Target, a BLUF domain-containing protein from Alphaproteobacteria: MMLTQLIYTSYPAFPVRAGWLTGPLGEIVRAGRDHNARHQISGILGVEVNRFFQIIEGPHESVHETFERIRQDKRHFDVRLRHSCRIAVRTFQDWSVGFAARAFLPPSEPLQMDFETATVEHIIHRGQVLRRYGVIAEAGLDTPNA

Starting design, an antibody Fv: VH: EVQLQQSGPELVKPGASVKMSCKASGYTFTDYDLHWVKQKPGQGLEWIGYIHPDVGYTKYNEKFKGKATLTSDKSSSTAYMELSSLTSEDSAVYYCARFLGGNYWGQGTLVTVSA VL: DIVMTQSPATLSVTPGDRVSLSCRASQSIVFGLHWYRQKSHESPRLLIKYGFVLDSGIPSRFSGSGSGSDFTLSINSVEPEDVGVYYCQNTATDPRTFGSGTKLEIK

This is the structural model for those sequences.
């Protein structure tokens, strides 16, 4: 089974606030968690103030079918494929959502990455940073704050 | 089974407009973009654009902006394409197609523009 | 817009031959390429998706290879039913441009 790692960037079509899961972002996260678990997709959705990026990993067909589904989702726009390659070992063991917020990140980490000049290695590192510092509790995802 | 059933052939005069349909069945119409493709007789395939039926979002190949207009009707699971200001260059077979979760094509609608 | 260049324009072969059809993208589309066959008076039929994945029901004599900007469709033993025009399609970006096609004929 060939594993593929894919990276894309996009812009949210709605206002985004870290930790606010009662609107479109919460719907995206819950649907993504369910879909990705069923299709052996691991990785991270990185959420910045006014930007999405995502790293997804899994079987080649699953990753590309998932990306095509993501491209037709109209809750974001200007979806750009940044990278896709074969990998021998997963970088991410599960799929998670990480937020770029000052309260969570080390002082040296910016709140917004320049994806137009970033290398693929830098984007992957950014994903690992957000996975380590910016992940919200999964319990909050299953129990919407009324 | 997924099916895309297109409307029948059209014989039209230059300068007129024509509107063709693509009726989807066997899947949830609003879950998938529906694409349109042009093929002139004996020639290759040209991508026209798509419509996202859930919200009506459209995207067009720049070549077809102003020529083609894509719409849909959720209640009848039907997508439409209207071609305006017809010329002989618009004589072609026009396909609708779904490219996600499988690959499905309608049977094509022949448009013939004749004085 | 990504230009998809196919070669050769026409390929005349004998049943049993191994053939290769070329498709080049004007810039990298990574694995975002599909291959279709269109028989006379029919809609296109998907053969290969995402560079090398066979679509359901496609015979194993068909295979796809390549990535980035250079792609190949191979048929390891051509059969008479393989006659038709073969198109590649960019699926990585919009517009989802097609190549000009390669016509496969039996001698």
């Amino acid at each position: 089974m060939m594993l593929t790692q894919l990276i894309y960037t996009s812009y949210p079509a709605f206002p985004v606030r870290a930790g606010w899961l009662t609107g479109p972002l919460g719907e995206i996260v819950r649907a993504g968690r369910d879909h990705n678990a069923r299709h052996q997709i691991s990785g991270i959705l990185g959420v910045e103030v006014n930007r999405f990026f995502q790293i997804i990993e899994g079987p080649h067909e699953s990753v590309h079918e998932t990306f095509e589904r993501i491209r037709q989702d109209k809750r974001h726009f200007d979806v750009r494929l940044r990278h896709s390659c074969r990998i021998a070992v997963r970088t991410f063991q599960d799929w998670s959502v990480g937020f770029a917020a000052r309260a969570f990140l080390p002082p040296s980490e910016p709140l917004q990455m320049d994806f137009e000049t970033a290398t693929v290695e830098h984007i992957i590192h950014r994903g690992q940073v957000l996975r380590r510092y910016g992940v919200i509790a999964e319990a909050g995802l299953d129990t919407p704050n009324a | 089974e997924v099916q895309l059933q297109q409307s029948g052939p059209e014989l039209v005069k230059p300068g007129a407009s024509v509107k063709m349909s693509c009726k989807a069945s066997g899947y949830t119409f609003t879950d998938y973009d529906l694409h349109w493709v042009k093929q002139k007789p004996g020639q290759g395939l040209e991508w026209i654009g798509y419509i996202h039926p859930d919200v009506g979002y459209t995207k067009y190949n720049e070549k077809f902006k102003g020529k083609a207009t894509l719409t849909s009707d959720k209640s009848s699971s039907t997508a439409y394409m209207e071609l305006s200001s017809l010329t002989s260059e618009d004589s072609a077979v026009y396909y609708c197609a779904r490219f996600l979760g499988g690959n499905y094509w309608g049977q094509g609608t022949l448009v013939t523009v004749s004085a | 817009d990504i230009v998809m260049t196919q070669s050769p324009a026409t390929l005349s072969v004998t049943p049993g031959d191994r053939v290769s059809l070329s498709c080049r993208a004007s810039q990298s589309i990574v694995f975002g390429l599909h291959w279709y066959r269109q028989k006379s008076h029919e809609s296109p039929r998907l053969l290969i998706k995402y560079g090398f994945v066979l679509d359901s029901g496609i015979p194993s004599r068909f295979s796809g290879s390549g990535s980035g900007s250079d792609f190949t469709l191979s048929i390891n033993s051509v059969e008479p039913e393989d006659v038709g025009v073969y198109y590649c399609q960019n699926t990585a970006t919009d517009p989802r441009t097609f190549g000009s096609g390669t016509k496969l004929e039996i001698k």

The site is largely a helical stretch of the target from His60 to Gln72, together with a strand from Leu81 to Arg86 and the loop residues Met2 and Lys74. At the start, VH meets Glu68, Arg69, Gln72 and Lys74, while VL reaches Met2, the helix and the strand.

Binder residues always carry a VH or VL label, and unlabelled residues belong to the target. Numbering runs sequentially along each chain and follows no antibody scheme. All structures and binding outcomes here are computer predictions, not measurements.

## Trial 1: VL Phe31 to Leu

What happens to binding if we go with VL Phe31 to Leu?

Prediction: Binding gets weaker. In the starting design, this CDR-L1 ring rests against His60. With leucine, the model cannot place the binder reliably. Both side chains are hydrophobic, so the flat aromatic shape may be what matters. The starting design remains the running best.

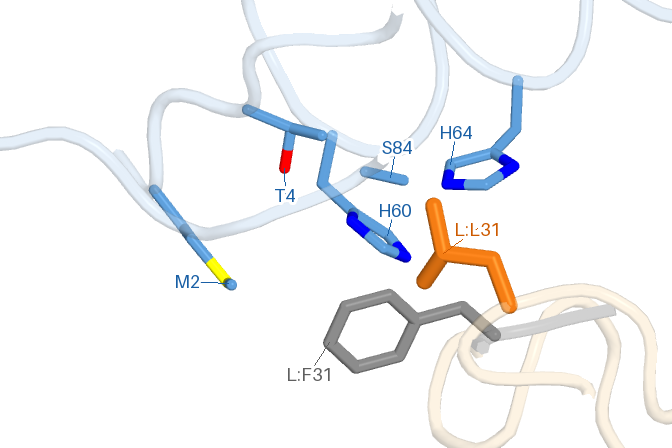
VL Phe31 to Leu, laid onto the earlier pose near Met2, His60 and His64, with the old side chain gray, the new one orange and target residues blue. Here and below, any dashes link polar atoms that lie close in one sampled model; the text goes by what most predictions agree on, which may be fewer bonds.

## Trial 2: VL Phe52 to Asp

What's the verdict on VL Phe52 to Asp?

Prediction: Unfavourable, with weaker binding. The CDR-L2 phenylalanine covers Met2 and His60, and the aspartate variant has no dependable docked position. A short, charged group is probably a poor substitute for a ring against methionine. The replacement is dropped.

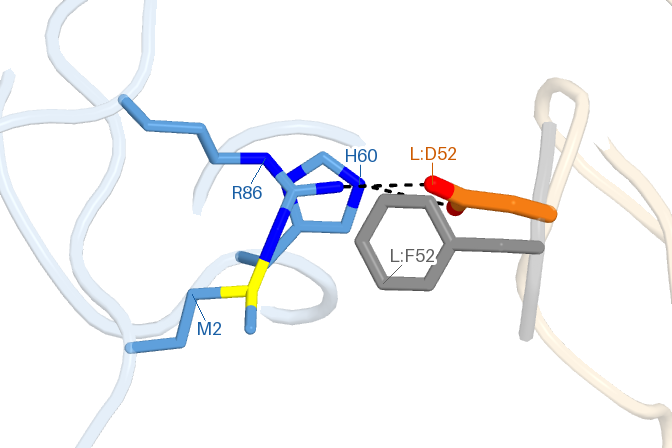
VL Phe52 to Asp, with Met2, His60 and Arg86.

## Trial 3: VL Gly32 to Met

Does the VL Gly32 to Met variant retain, exceed or fall short of the binding of the running best?

Prediction: It exceeds it by a wide margin. Glycine at this CDR-L1 position makes no consistent contact. Methionine reaches His64, Phe67, Glu68 and Leu81, and its flexible, nonpolar chain appears to fill a vacant space between helix and strand.

Nearby, VL Phe31 gains contact with His64 and Ser84, and VL Val53 with Glu61, although the salt bridge from VL Asp94 to Arg71 disappears. This variant becomes the running best.

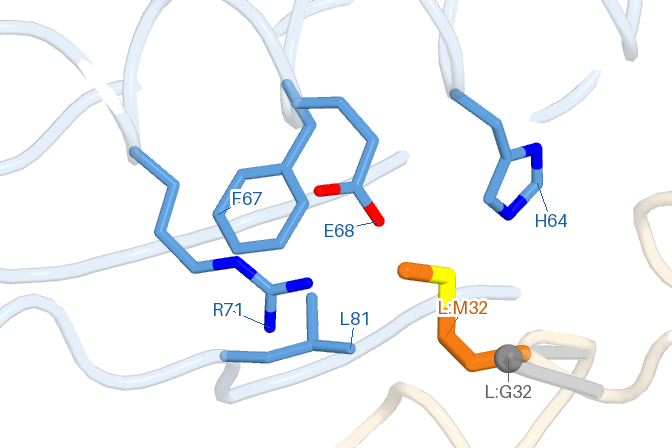
VL Gly32 to Met, with His64, Phe67, Glu68, Arg71 and Leu81.

## Trial 4: VL Tyr50 to Asp

Is the VL Tyr50 to Asp variant predicted to be the better binder here?

Prediction: No, it is much worse. This CDR-L2 tyrosine lies against His64, Glu65 and Glu68, hydrogen bonds to Glu65, and has a backbone hydrogen bond with His60. The aspartate variant yields no trustworthy complex. Losing the ring and bringing a negative charge near the glutamates could both contribute. Tyrosine stays.

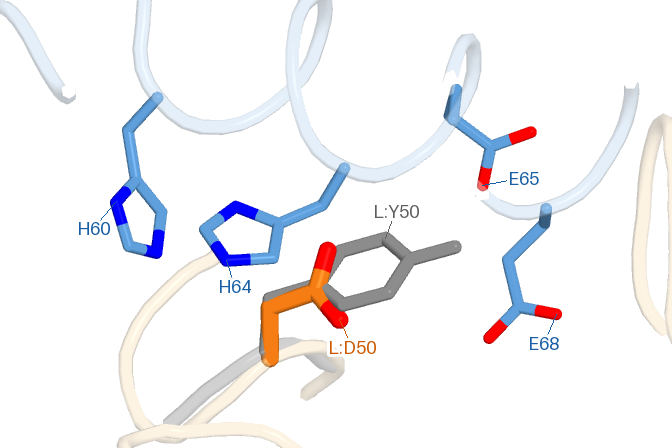
VL Tyr50 to Asp, laid onto the earlier pose, with His60, His64, Glu65 and Glu68.

## Trial 5: VL Phe31 to Leu, alongside VL Met32

Does the design bind worse than the running best after VL Phe31 to Leu, now that VL Met32 is present?

Prediction: Yes, it binds far worse. The ring now touches His60, His64, Ser84 and Arg86, and leucine again leaves the binder's placement uncertain. The neighbouring methionine apparently cannot make up for the missing ring, so phenylalanine is kept.

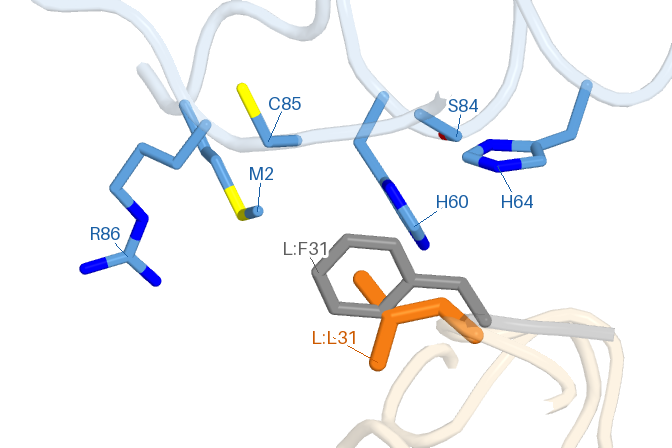
VL Phe31 to Leu, with Met2, His60, His64, Ser84, Cys85 and Arg86.

## Trial 6: VL Phe31 to Ile

Is the VL Phe31 to Ile variant predicted to bind the target more strongly?

Prediction: No, it appears to bind much more weakly. Isoleucine also fails to give a convincing complex. Like leucine, it lacks the broad face that phenylalanine presents to His60, His64 and the strand, which suggests that hydrophobicity alone is not enough. The running best is unchanged.

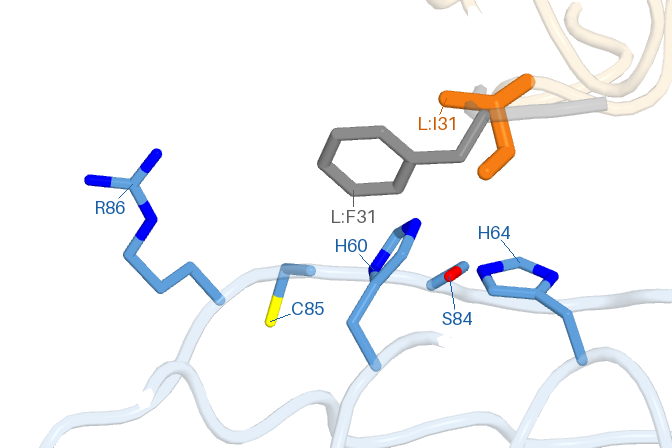
VL Phe31 to Ile, with His60, His64, Ser84, Cys85 and Arg86.

## Trial 7: VL Thr91 to Trp

What happens to binding if we go with VL Thr91 to Trp?

Prediction: It weakens. This CDR-L3 threonine makes a backbone hydrogen bond with Arg71. Tryptophan preserves that bond and leans on Glu68, while VL Phe31 picks up Met2. However, VL Met32 loses its contact with Glu68, so the large ring may be crowding a space that is already well used. Threonine stays.

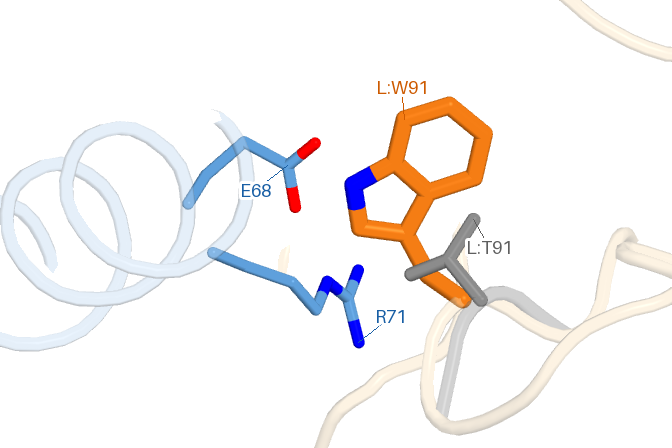
VL Thr91 to Trp, with Glu68 and Arg71.

## Trial 8: VL Thr91 to Asp

What's the verdict on VL Thr91 to Asp?

Prediction: Strongly unfavourable, with much weaker binding. Aspartate forms a salt bridge with Arg71 in place of the backbone hydrogen bond, but the binder docks differently. In the earlier arrangement the new charge would lie near Glu68, which may explain the shift. An attractive charge pair need not improve the whole interface, and this one is not kept.

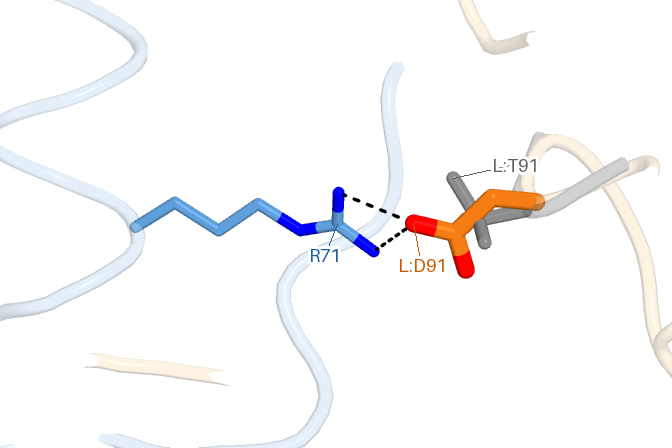
VL Thr91 to Asp, with Arg71, showing the old binder laid onto the new pose.

## Trial 9: VL Val30 to Phe

Does the VL Val30 to Phe variant retain, exceed or fall short of the binding of the running best?

Prediction: It exceeds it. Valine in CDR-L1 touches Leu81 and Ser84. Phenylalanine keeps those contacts and extends across Arg82 and His83, so the gain plausibly comes from covering more of the strand. This variant, carrying VL Phe30 and VL Met32, becomes the running best.

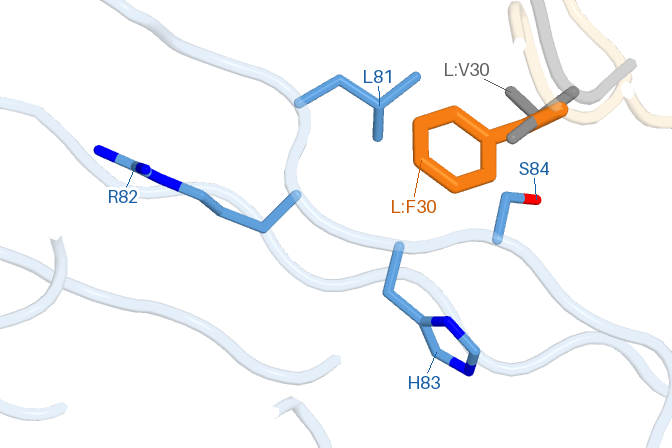
VL Val30 to Phe, with Leu81, Arg82, His83 and Ser84.

## Trial 10: VL Val53 to Thr

Is the VL Val53 to Thr variant predicted to be the better binder here?

Prediction: No, it is comparable. These similarly shaped side chains both sit against Glu61 from CDR-L2, and threonine's hydroxyl gains no hydrogen bond to the target. VL Met32 loses touch with Leu81 at no evident cost. Valine is retained.

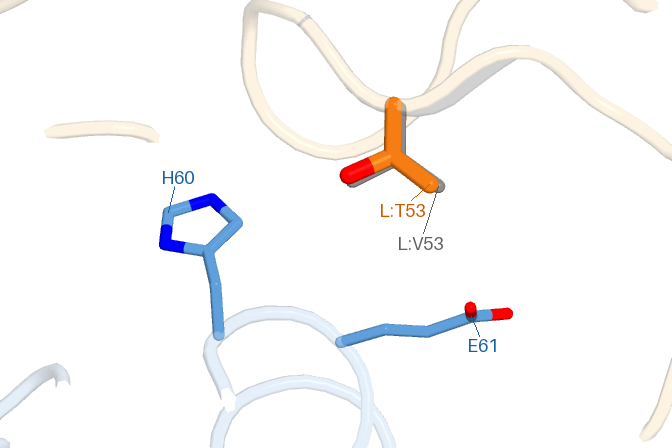
VL Val53 to Thr, with His60 and Glu61.

## Trial 11: VH Leu100 to Phe

Does the design bind worse than the running best after VH Leu100 to Phe?

Prediction: No, it binds about the same. The CDR-H3 leucine contacts Glu68, Arg69 and Gln72. Phenylalanine keeps Glu68 and Arg69 but gives up Gln72, while VL Lys49 gains a salt bridge with Glu65. The changes may offset each other, and leucine stays.

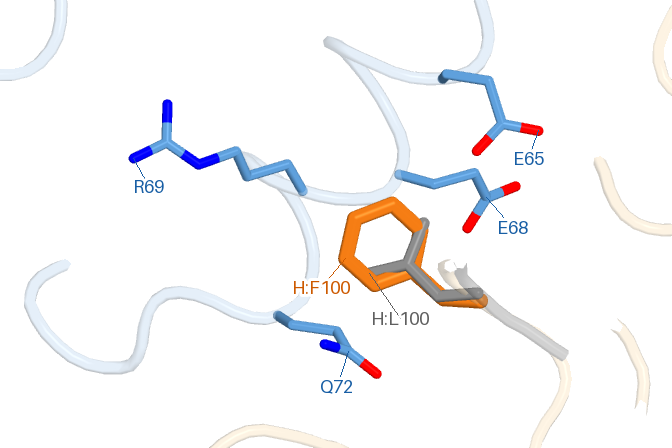
VH Leu100 to Phe, with Glu65, Glu68, Arg69 and Gln72.

## Trial 12: VL Phe31 to Pro

Is the VL Phe31 to Pro variant predicted to bind the target more strongly?

Prediction: No, it appears to bind far more weakly. In the running best, the phenylalanine spans Met2, His60, His64, Ser84 and Cys85. With proline, no reliable binding arrangement emerges. Proline removes the aromatic surface and also restricts the backbone, which could distort CDR-L1. It is not carried forward.

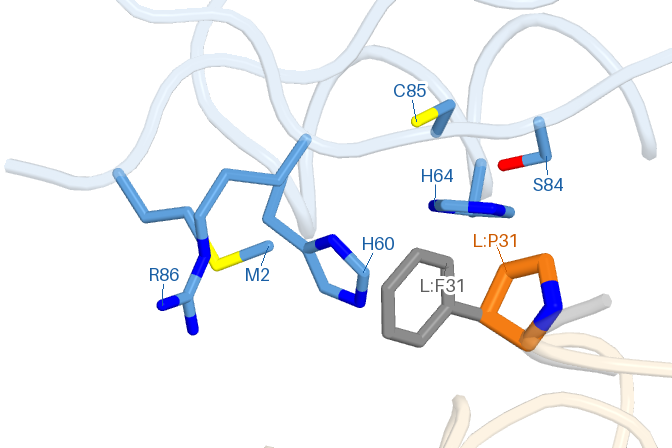
VL Phe31 to Pro, laid onto the earlier pose, with Met2, His60, His64 and Ser84 to Arg86.

## Trial 13: VL Tyr50 to Ser

What happens to binding if we go with VL Tyr50 to Ser?

Prediction: Binding gets weaker. Serine keeps the backbone hydrogen bond with His60 and the contact with His64, but loses tyrosine's hold on Glu65 and Glu68. VL Phe31 also comes away from His64 and Ser84.

Salt bridges form from VH Asp33 to Lys74 and from VL Asp94 to Arg71, and VH Gly101 gains a backbone hydrogen bond with Glu65. These apparently do not repay the lost packing, so tyrosine stays.

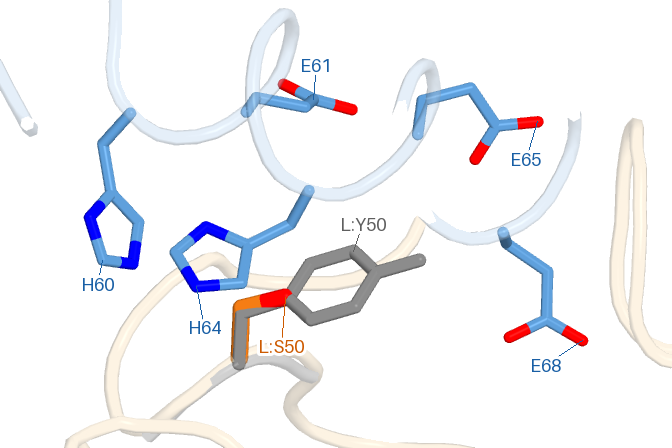
VL Tyr50 to Ser, with His60, Glu61, His64, Glu65 and Glu68.

## Trial 14: VL Phe31 to Tyr

What's the verdict on VL Phe31 to Tyr?

Prediction: Neutral, with binding essentially unchanged. Tyrosine reproduces the contacts with Met2, His60, His64, Ser84 and Cys85. Set beside the leucine, isoleucine and proline results, this supports the inference that the position needs an aromatic ring. The hydroxyl brings no clear benefit, and phenylalanine is kept.

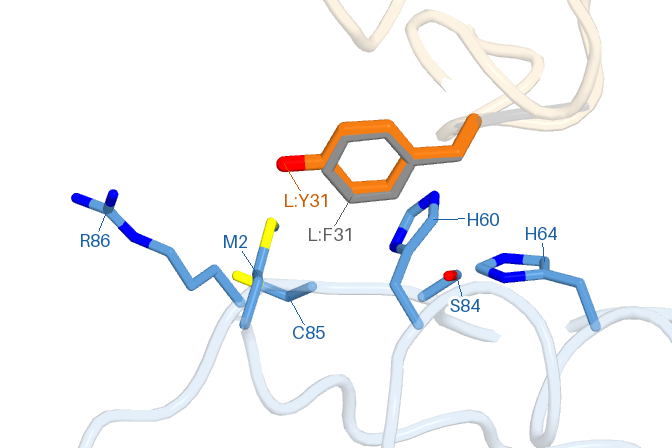
VL Phe31 to Tyr, with Met2, His60, His64 and Ser84 to Arg86.

## Trial 15: VL Thr91 to His

Does the VL Thr91 to His variant retain, exceed or fall short of the binding of the running best?

Prediction: It retains it. Histidine preserves the backbone hydrogen bond with Arg71 and adds a hydrogen bond to Glu68, while VL Met32 loses contact with Leu81. It may be tolerated because it is smaller than tryptophan and lacks aspartate's negative charge. With no net gain, threonine stays.

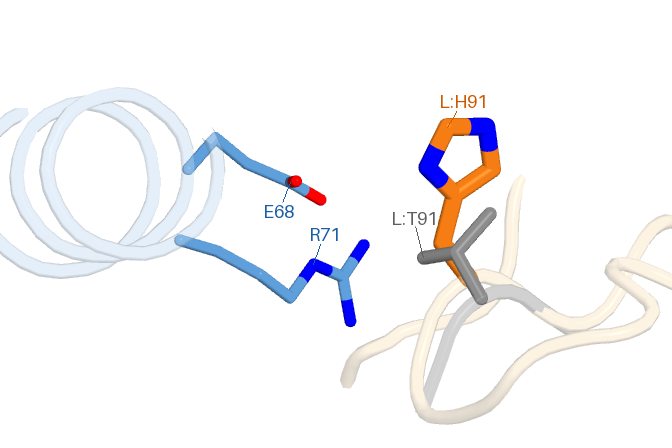
VL Thr91 to His, with Glu68 and Arg71.

## Trial 16: VL Tyr50 to Gly

Is the VL Tyr50 to Gly variant predicted to be the better binder here?

Prediction: No, it is far worse. Of tyrosine's interactions, only the backbone hydrogen bond with His60 survives, and VL Phe31 again loses His64 and Ser84. VH Leu100 and VH Gly101 now reach Glu65, and VL Asp94 pairs with Arg71, but these gains seem insufficient.

Glycine fares worse than serine, perhaps because it gives up His64 as well. Since neither is charged, the missing ring looks costly in itself. The replacement is dropped.

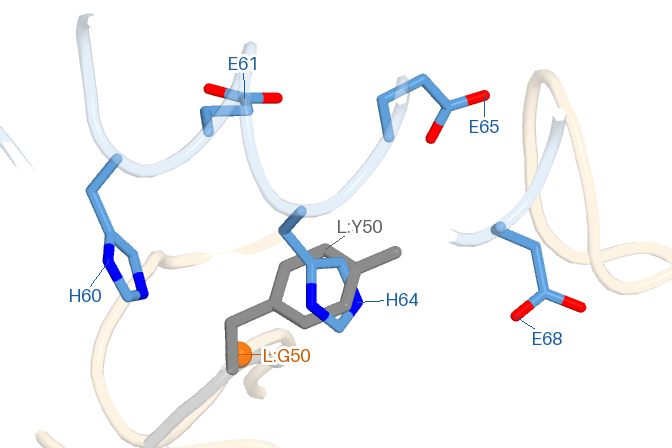
VL Tyr50 to Gly, with His60, Glu61, His64, Glu65 and Glu68.

## What this target wants from a binder

The overall best is the design from trial 9, which combines VL Gly32 to Met with VL Val30 to Phe. It is predicted to bind far better than the starting design, and its interface is modelled with confidence.

Final design: VH: EVQLQQSGPELVKPGASVKMSCKASGYTFTDYDLHWVKQKPGQGLEWIGYIHPDVGYTKYNEKFKGKATLTSDKSSSTAYMELSSLTSEDSAVYYCARFLGGNYWGQGTLVTVSA VL: DIVMTQSPATLSVTPGDRVSLSCRASQSIFFMLHWYRQKSHESPRLLIKYGFVLDSGIPSRFSGSGSGSDFTLSINSVEPEDVGVYYCQNTATDPRTFGSGTKLEIK

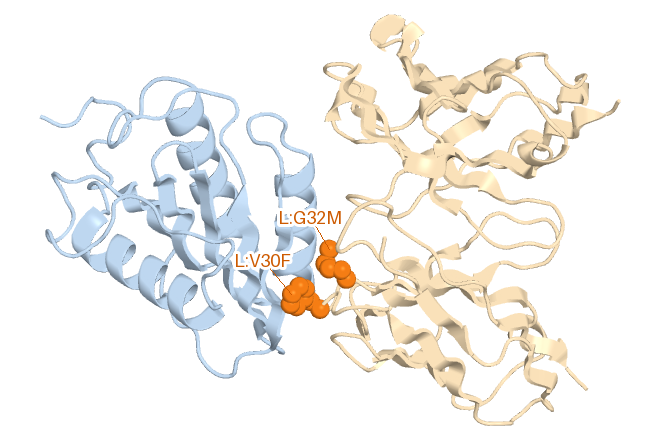
The whole final complex, with the target pale blue, the binder pale orange and the side chains that differ from the start shown as orange spheres.

The predictions favor close packing by CDR-L1 across the target's helix and strand. That means phenylalanine at VL 30 over Leu81 to Ser84, phenylalanine or tyrosine at VL 31 against His60 and His64, and methionine at VL 32 reaching Phe67 and Leu81. In CDR-L2, they favor keeping VL Tyr50 along His64, Glu65 and Glu68, and VL Phe52 over Met2 and His60.

Other positions allow some choice in the model: valine or threonine at VL 53, threonine or histidine at VL 91, and leucine or phenylalanine at VH 100. The contacts of VH Asp31 and VH Asp33 with Gln72, VH His52 and VH Tyr57 with Lys74, and VL Lys49 with Glu61 persist, but no trial tests their importance.

The predictions argue against non-aromatic side chains at VL 31, small ones at VL 50, tryptophan at VL 91, and aspartate at VL 50, 52 or 91. Across these trials, the computed gains come from covering more target surface, and extra salt bridges do not make up for lost aromatic packing.